The surface that this antibody Fv covered in the models was a largely helical patch of a DUF3347 domain-containing protein from Dysgonomonas. It combined nonpolar helix side chains, a nearby glutamate and a short loop of threonines ending in a proline. Nothing here rests on a binding measurement, as every structure and outcome was computed.

Target sequence: MKAVDLRKSVVLVFTILLSSMAAFAQNDKRTEAAKEAATLLTNTMAESLDLTQDQKEAVAKYNTAYTMVLFTTTPLSDDMVKEFDSTLDTNLKGVLNDEQYTIWSEKKNDWLTIIKQKVPKEELPE

Starting design: VH: QVQLQQSGPRLVRPSQTLSLTCAISGDSVDGFQLAWSWIRQSPSRGLEWLGRTYYLLRWRNDYAVSVKSRITVNPDTSRNQFTLQLNSVTPEDTALYYCARDVYSPHTIFIWGQGTLVTVSS VL: QSALTQPASVSGSPGQSITISCTGTSSDVGFGNYVSWYQQHPDKAPKVLLYEVSKRPSGVSSRFSGSKSGNTASLTISGLQAEDQADYHCSSITKDGTTVFGGGTKLTVL

The two are predicted to dock like this:
């Protein structure tokens, strides 16, 4: 499978995931929070990095994938979070130019800390 | 509607590898937040979760401690199925094996396959 | 010697309520809200009754309810019916991301 075919498969998988998540009401609250966090991160990056419209669209997709796994994965281990952060960084490096990526690298810990603070806490019944 | 169809041999000799396949219709094996598990059941141990595979930005596995050194659960996206391989089996691995669709959060098994009784014997 | 402890058997008469316990540790049942309950009739695959301690999937009777306190989860069946005669299994995720089951409880309806 060529690289272009793999990218089509990734987009298809994301679309299917959204449909499947709508069928599982137990994730609605976390999914909504994830989308809101992705929008916040994307808008922050668009302003701070001066993203083009094409870059903003790509960044929004990667940020949404990141927040979706971060907010809906339970239990969430430190090792998983490191892997999610690394995956996001790798994907953004493929979209951002060198100057934008340098700024991202300097700001990402502050920005992702804000996002991680929005992760819903596990609810106990009672 | 989602359906799981199991296949594989029902008799395996000690020291060999137990291999089972679960074909999925109605969902994709790489579906977001879906996980694909193997569970077995025996009179002596009841239900025992063995492991899962799932796609969460990359393929991942979780395995029960009791079988971690012997188990592999693999997806096959081209055939929309997943497999169990359990190495070095003994008669204690004799059980009814289920594949199942798990939801990674809340880690609940909503859909079970029909079950495959596997006997490990000489 | 399952990771979660359930009574081996429970019995009740039609119309009564019964409760089945599921006791684990702070590393599983006590870890979070990931307790599930399954009903299994003879020669059938298990069927989910409850997830996230107390939530019912569509199509599961409100006679089935669940709760958790500390390291013990409970399944309560009210208005017991003959069809409720089955095996009942609890499960939980562990802090390490694995899944564990209880030993199962055989419910007899007298």
């Amino acid at each position: 499978m060529k690289a272009v075919d793999l990218r089509k498969s990734v987009v298809l998988v994301f679309t299917i995931l959204l449909s499947s998540m709508a069928a599982f009401a137990q994730n609605d609250k976390r999914t909504e929070a994830a989308k809101e966090a992705a929008t916040l991160l994307t808008n922050t990056m668009a302003e701070s990095l001066d993203l083009t419209q094409d870059q903003k669209e790509a960044v929004a997709k990667y940020n949404t994938a990141y927040t979706m796994v971060l907010f809906t994965t339970t239990p969430l281990s430190d090792d998983m979070v490191k892997e999610f952060d690394s995956t996001l960084d790798t994907n953004l490096k493929g979209v951002l130019n060198d100057e934008q990526y340098t700024i991202w690298s300097e700001k990402k810990n502050d920005w992702l800390t804000i996002i991680k603070q929005k992760v819903p806490k596990e609810e106990l019944p009672e | 509607q989602v359906q799981l169809q199991q296949s594989g041999p029902r008799l395996v000799r000690p020291s060999q590898t137990l291999s089972l396949t679960c074909a999925i219709s109605g969902d994709s094996v790489d579906g977001f937040q879906l996980a694909w598990s193997w569970i077995r059941q025996s009179p002596s141990r009841g239900l025992e979760w063995l492991g899962r595979t799932y796609y969460l930005l990359r393929w991942r596995n979780d395995y029960a401690v009791s079988v971690k050194s012997r188990i592999t659960v693999n997806p096959d996206t081209s055939r929309n199925q997943f497999t169990l391989q359990l190495n070095s089996v003994t008669p204690e691995d004799t059980a009814l094996y289920y594949c199942a669709r798990d939801v990674y959060s809340p880690h609940t098994i909503f859909i079970w396959g029909q079950g495959t009784l596997v006997t490990v014997s000489s | 010697q399952s990771a979660l402890t359930q009574p081996a058997s429970v019995s009740g008469s039609p119309g009564q309520s019964i409760t089945i316990s599921c006791t684990g540790t702070s590393s599983d049942v006590g870890f979070g809200n990931y307790v599930s309950w399954y009903q299994q009739h003879p020669d059938k695959a298990p069927k989910v009754l409850l997830y996230e301690v107390s939530k019912r999937p569509s199509g599961v009777s409100s006679r089935f309810s669940g709760s958790k306190s500390g390291n013990t989860a409970s399944l309560t069946i009210s208005g017991l019916q003959a069809e409720d005669q089955a095996d009942y299994h609890c499960s939980s995720i562990t802090k390490d991301g694995t899944t564990v089951f209880g030993g199962g409880t055989k419910l007899t309806v007298l």

HC and LC mark the binder's heavy and light chains, and residues without either label belong to the target. Numbering runs sequentially along each chain and follows no antibody scheme. Each design was made from, and compared with, the best one up to that point, called the template.

HC F32L/L34P, in CDR-H1, came out behind the starting design in the prediction. Neither design could be placed reliably on the target, so contacts could not explain the result. Losing an aromatic ring or restricting the loop backbone with proline may have been responsible, but the two mutations were not separated. The starting design remained the template.

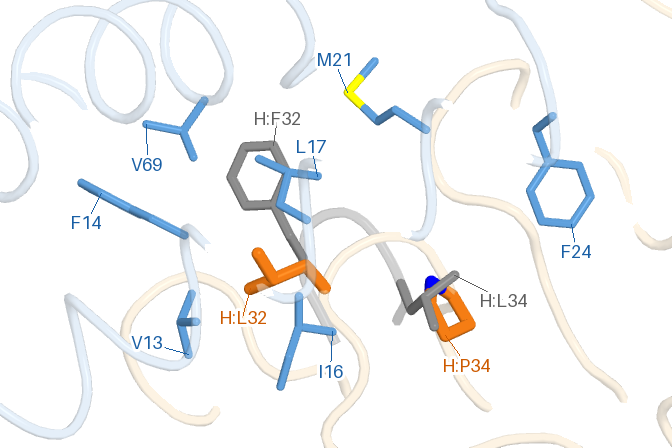
HC F32L/L34P with target residues including I16, L17, F24 and V69, showing old side chains in gray, new ones in orange and the target's in blue. In every panel, a dashed line is a polar contact in that particular model; a bond that most other predictions lack is treated as absent in the text.

HC F110D, in CDR-H3, was predicted to improve binding. The placement of the old phenylalanine was uncertain, and the aspartate made no consistent contact with the target. Exchanging a large nonpolar ring for a small charged group may therefore have acted indirectly, perhaps through the shape of the loop. This design became the template.

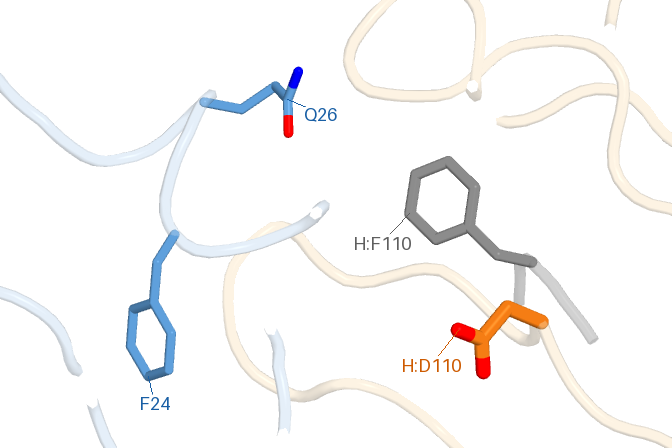
HC F110D, shown with target F24 and Q26.

HC L56P with LC K55H left predicted binding about the same. In CDR-H2, HC L56 had rested against target V69, T73 and F84, and proline kept V69 and F84. LC position 55 did not engage the target with either side chain. The binder shifted, giving HC Q33 a hydrogen bond and packing with N27 but bringing LC E52 near the similarly charged E122. These gains and costs may have cancelled, and neither mutation was kept.

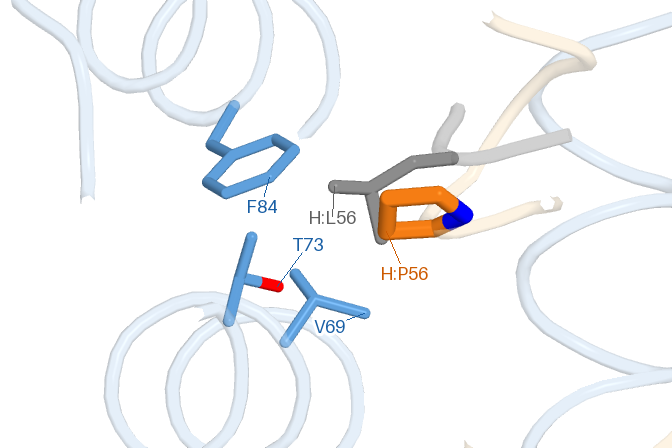
HC L56P beside target V69, T73 and F84.

HC L57M with LC I93F was predicted to stabilize the complex greatly. The methionine lay against V69, F84 and T87, as the leucine had. In CDR-L3, the isoleucine had only grazed P75, whereas phenylalanine settled against it, a pairing that suits the flat face of an aromatic ring. The binder also moved, so that HC Y104 reached M80 and HC S105 formed a hydrogen bond to the T74 backbone. This comparison alone could not divide the credit, and both mutations entered the template.

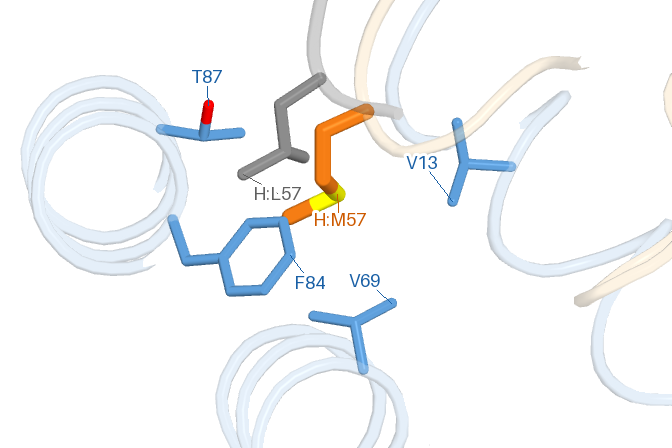
HC L57M with target V13, V69, F84 and T87.

HC S105Q, in CDR-H3, came out level with the template in the prediction. Glutamine preserved the serine's hydrogen bond to the T74 backbone, bonded to the T74 side chain as well and lay along T72, T73 and T74, while its own backbone bonded to N27. However, HC Y104 lost M80 and LC Y34 lost T74. The extra local contacts seem to have been paid for elsewhere, and serine was retained.

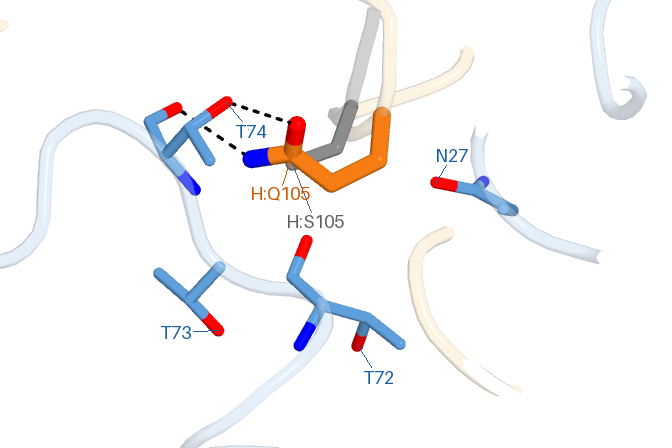
HC S105Q with target N27, T72, T73 and T74, the old binder overlaid on the new pose.

HC F32P was predicted to impair binding. The phenylalanine in CDR-H1 had covered a nonpolar patch formed by I16, M68 and V69, while proline only brushed I16 and S20. The binder shifted and picked up contacts through HC Y104 and HC S105, but these apparently did not make up for the lost hydrophobic packing. The template was unchanged.

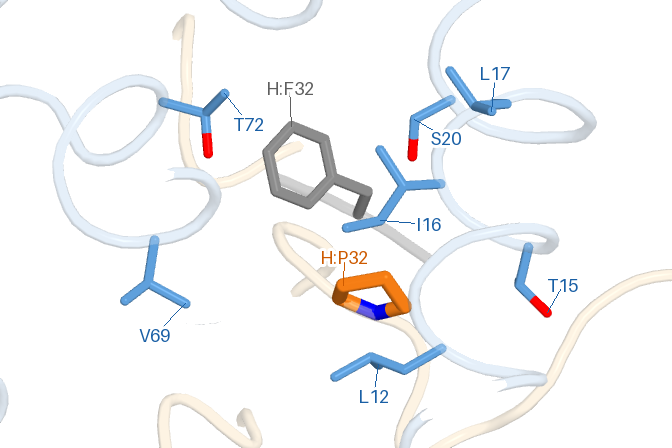
HC F32P among target residues including I16, S20, V69 and T72.

HC L56Q/S105N was expected to hurt binding. Glutamine still met V69, as leucine did in this template, but put a polar amide beside a nonpolar side chain. Asparagine exchanged the serine's bond to the T74 backbone for bonds to the T72 backbone and the T74 side chain. As the binder moved, HC M57 gained A65 and L88, while HC F32 lost V69 and HC Y104 lost M80. Either mutation could have caused the decline, and both were dropped.

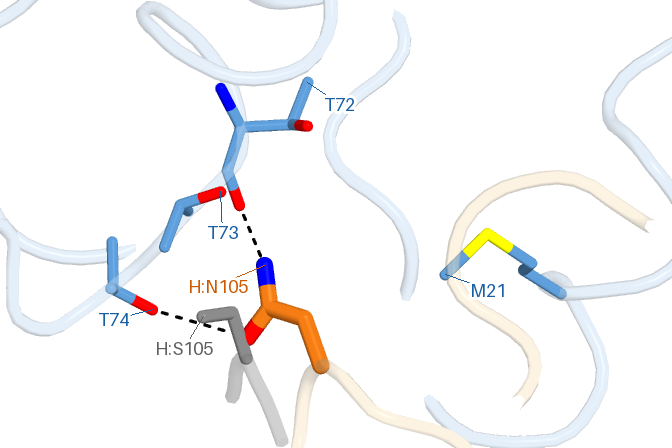
HC S105N with target M21, T72, T73 and T74.

HC M57F/R58H was predicted to destabilize the complex severely. Phenylalanine touched the same residues as methionine, namely V69, F84 and T87. HC R58 had formed a salt bridge with E83, which the shorter and mostly neutral histidine replaced with a hydrogen bond. CDR-H3 contacts around T74 also rearranged. Loss of the charge pair was a plausible cause, although a rigid ring at HC position 57 may also have fitted poorly. Neither mutation was carried forward.

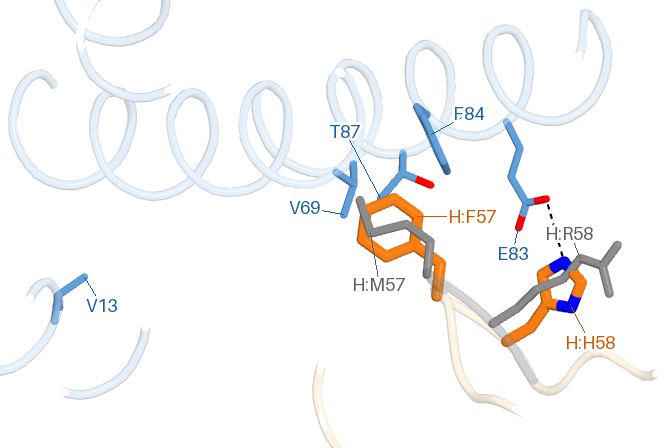
HC M57F/R58H with target V13, V69, E83, F84 and T87.

HC F32Q came out behind in the prediction. Where the ring had pressed against I16, M68 and V69, glutamine made only glancing contact with L17, S20 and V69. The neighbouring HC Q33 lost its hydrogen bond to T73, though HC H107 gained contact with T74. Together with the proline result, this suggested that the site preferred a large nonpolar side chain, and phenylalanine stayed.

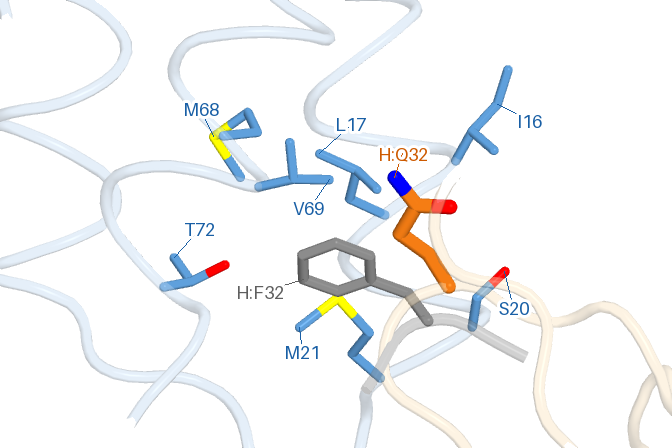
HC F32Q among target residues including I16, L17, S20, M68 and V69.

HC D30S with LC S58Q made no appreciable difference to predicted binding. These positions, in CDR-H1 and CDR-L2 respectively, had no lasting contact with the target before or after mutation. The binder shifted, but the level result was consistent with both side chains lying outside the interface. The template was kept as it was.

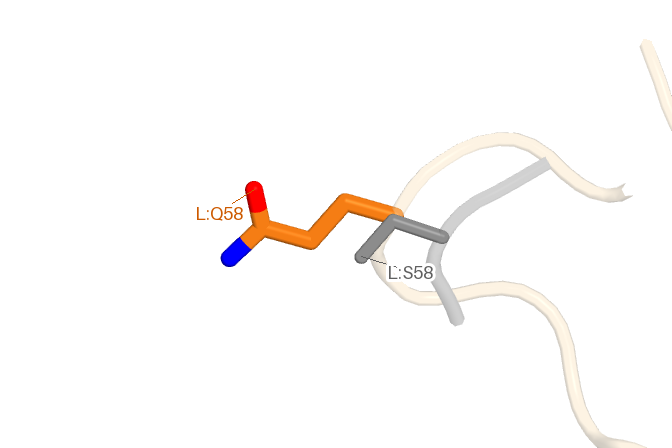
LC S58Q, with no target residue close enough to be drawn.

LC Y51H, a framework mutation, was expected neither to help nor to hurt. Tyrosine had leaned against target F24, and histidine did the same. A smaller aromatic ring was apparently enough for this contact, with no evident need for the tyrosine hydroxyl. The mutation was not adopted.

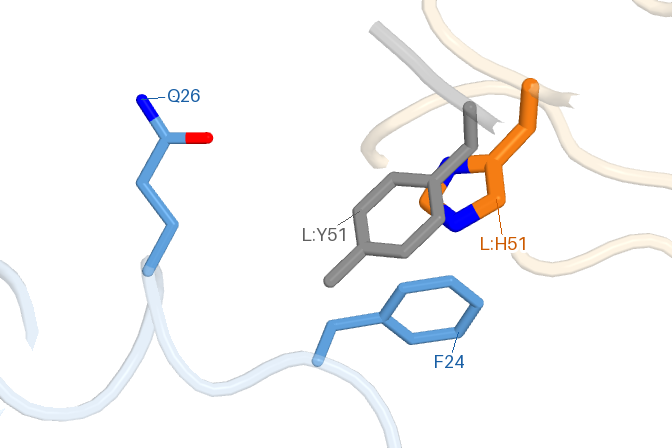
LC Y51H beside target F24 and Q26.

HC M57L came out about even with the template in the prediction. Although the binder shifted, leucine met V69, F84 and T87 just as methionine had, so either flexible nonpolar side chain seemed to serve. This design also undid half of the earlier pairing of HC L57M with LC I93F without giving up its advantage, which pointed to LC I93F as the main source of that gain. Methionine remained in the template.

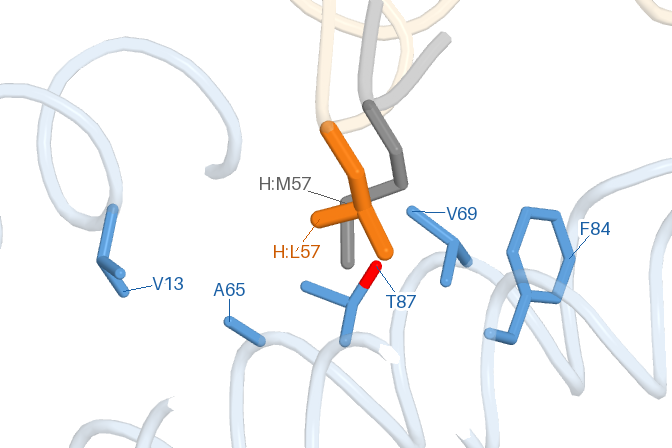
HC M57L with target V13, A65, V69, F84 and T87.

HC Q33Y was predicted to impair binding greatly. Glutamine had formed hydrogen bonds with T72 and T73. Tyrosine kept these, added bonds to the backbone of the same residues and lay against them. Around it, however, HC F32 lost M68, LC Y34 lost T74, and the HC S105 bond moved from the backbone of T74 to its side chain. The bulky ring may have gained its own contacts by disturbing the fit of the other loops, and it was not kept.

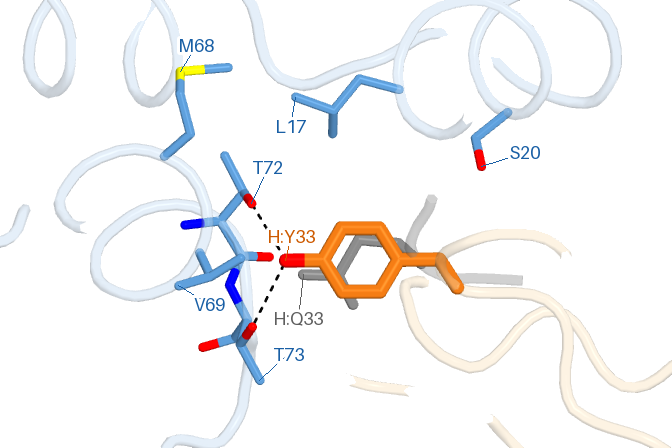
HC Q33Y with target residues including M68, V69, T72 and T73.

HC L56F with LC S58Q was expected to help binding. Leucine had reached only V69 in this template, whereas phenylalanine spanned V69, T73 and F84. In the shifted complex, HC M57 gained A65 and L88, and HC F32 exchanged V69 for T72. LC position 58 again stayed clear of the target, and its mutation had already appeared in a neutral design, so fuller coverage by the ring was the likelier explanation. Both mutations went into the template.

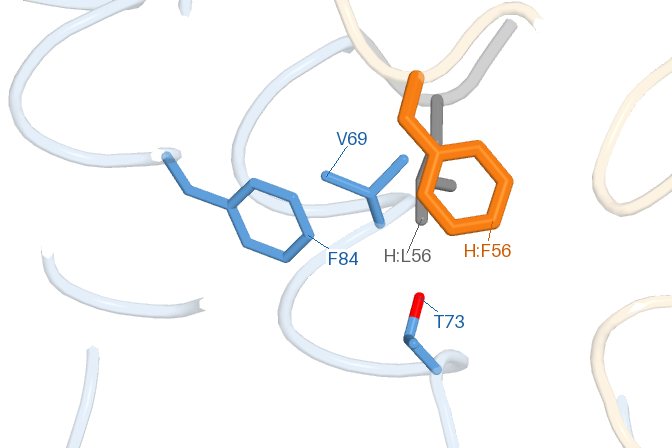
HC L56F with target V69, T73 and F84, the old binder overlaid on the new pose.

HC F56T/V103W came out far behind in the prediction. The small threonine kept V69 but gave up T73 and F84. In CDR-H3, tryptophan lay against A23 and F24, where valine had only skimmed F24. The binder moved and gained contacts through HC S105 and HC H107, but HC Q33 lost its bond to T73, and both HC R58 and HC R60 lost their hold on T87. Reduced packing at HC position 56, displacement by the tryptophan or both could have been responsible. The template stood.

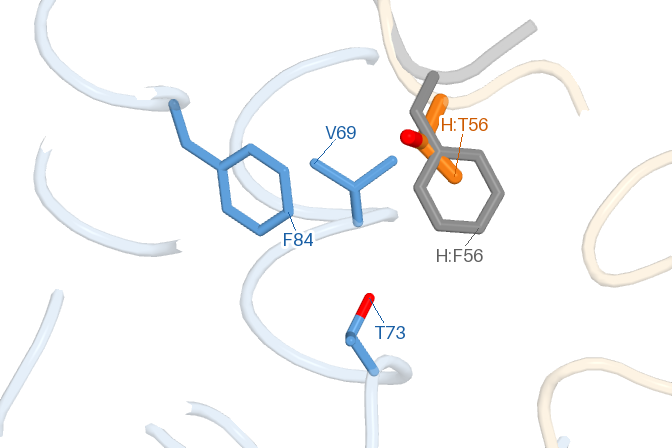
HC F56T beside target V69, T73 and F84.

HC S28R/Y104V was predicted to destabilize the complex by a large margin. In CDR-H1, arginine made a faint contact with L12 where serine had made none. HC Y104 had rested on T73 and M80, and the shorter valine engaged neither. With the accompanying shift, HC F56 lost T73 and HC S105 lost its bond to the T74 backbone. The contacts made removal of the tyrosine the more likely cause, though it was not tested alone. Both mutations were discarded.

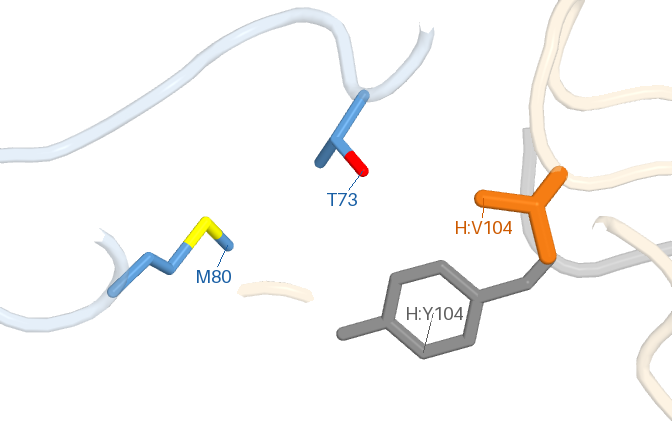
HC Y104V with target T73 and M80.

The best design overall carried HC L56F/L57M/F110D and LC S58Q/I93F. It came out far ahead of the starting design in the prediction, and its interface was modelled with confidence.

Final design: VH: QVQLQQSGPRLVRPSQTLSLTCAISGDSVDGFQLAWSWIRQSPSRGLEWLGRTYYFMRWRNDYAVSVKSRITVNPDTSRNQFTLQLNSVTPEDTALYYCARDVYSPHTIDIWGQGTLVTVSS VL: QSALTQPASVSGSPGQSITISCTGTSSDVGFGNYVSWYQQHPDKAPKVLLYEVSKRPQGVSSRFSGSKSGNTASLTISGLQAEDQADYHCSSFTKDGTTVFGGGTKLTVL

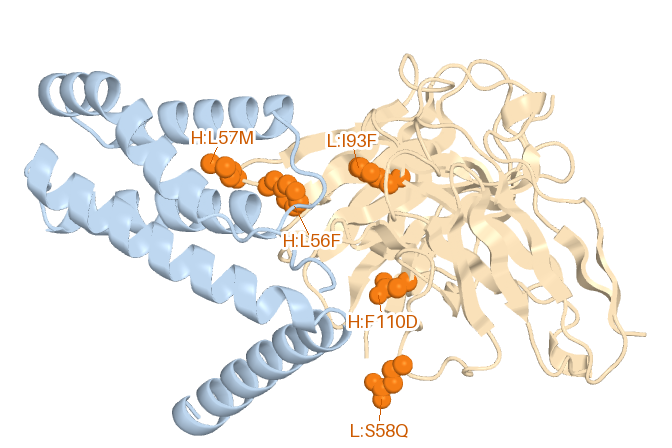
The whole final complex, with the target in pale blue, the binder in pale orange and side chains that differ from the start as orange spheres.

The predictions favored a binder that covered the target's nonpolar helix surfaces with large hydrophobic side chains. These were HC F56 against V69, T73 and F84, methionine or leucine at HC position 57 against V69, F84 and T87, HC F32 against M68 and T72, and HC Y104 against T73 and M80. Target P75 was met by the rings of LC F31, LC Y34, LC F93 and HC H107, with the clearest evidence for phenylalanine at LC position 93. Target F24 lay against HC P106, which was never varied.

Around this packing, the favored polar contacts ran from HC Q33 to T72 and T73, and from HC S105 and HC H107 to the T74 backbone, with glutamine tolerated at HC position 105. The positive charges of HC R58 and HC R60 paired with E83. Aspartate was preferred to phenylalanine at HC position 110, despite having no consistent target contact.

The predictions argued against replacing HC F32 with proline or glutamine and against enlarging HC Q33 to tyrosine. Less directly, since those mutations came in pairs, they argued against a polar residue at HC position 56, an uncharged one at HC position 58 and a small one at HC position 104. Extra contacts along the threonine loop brought no predicted benefit when the surrounding packing was lost to make them.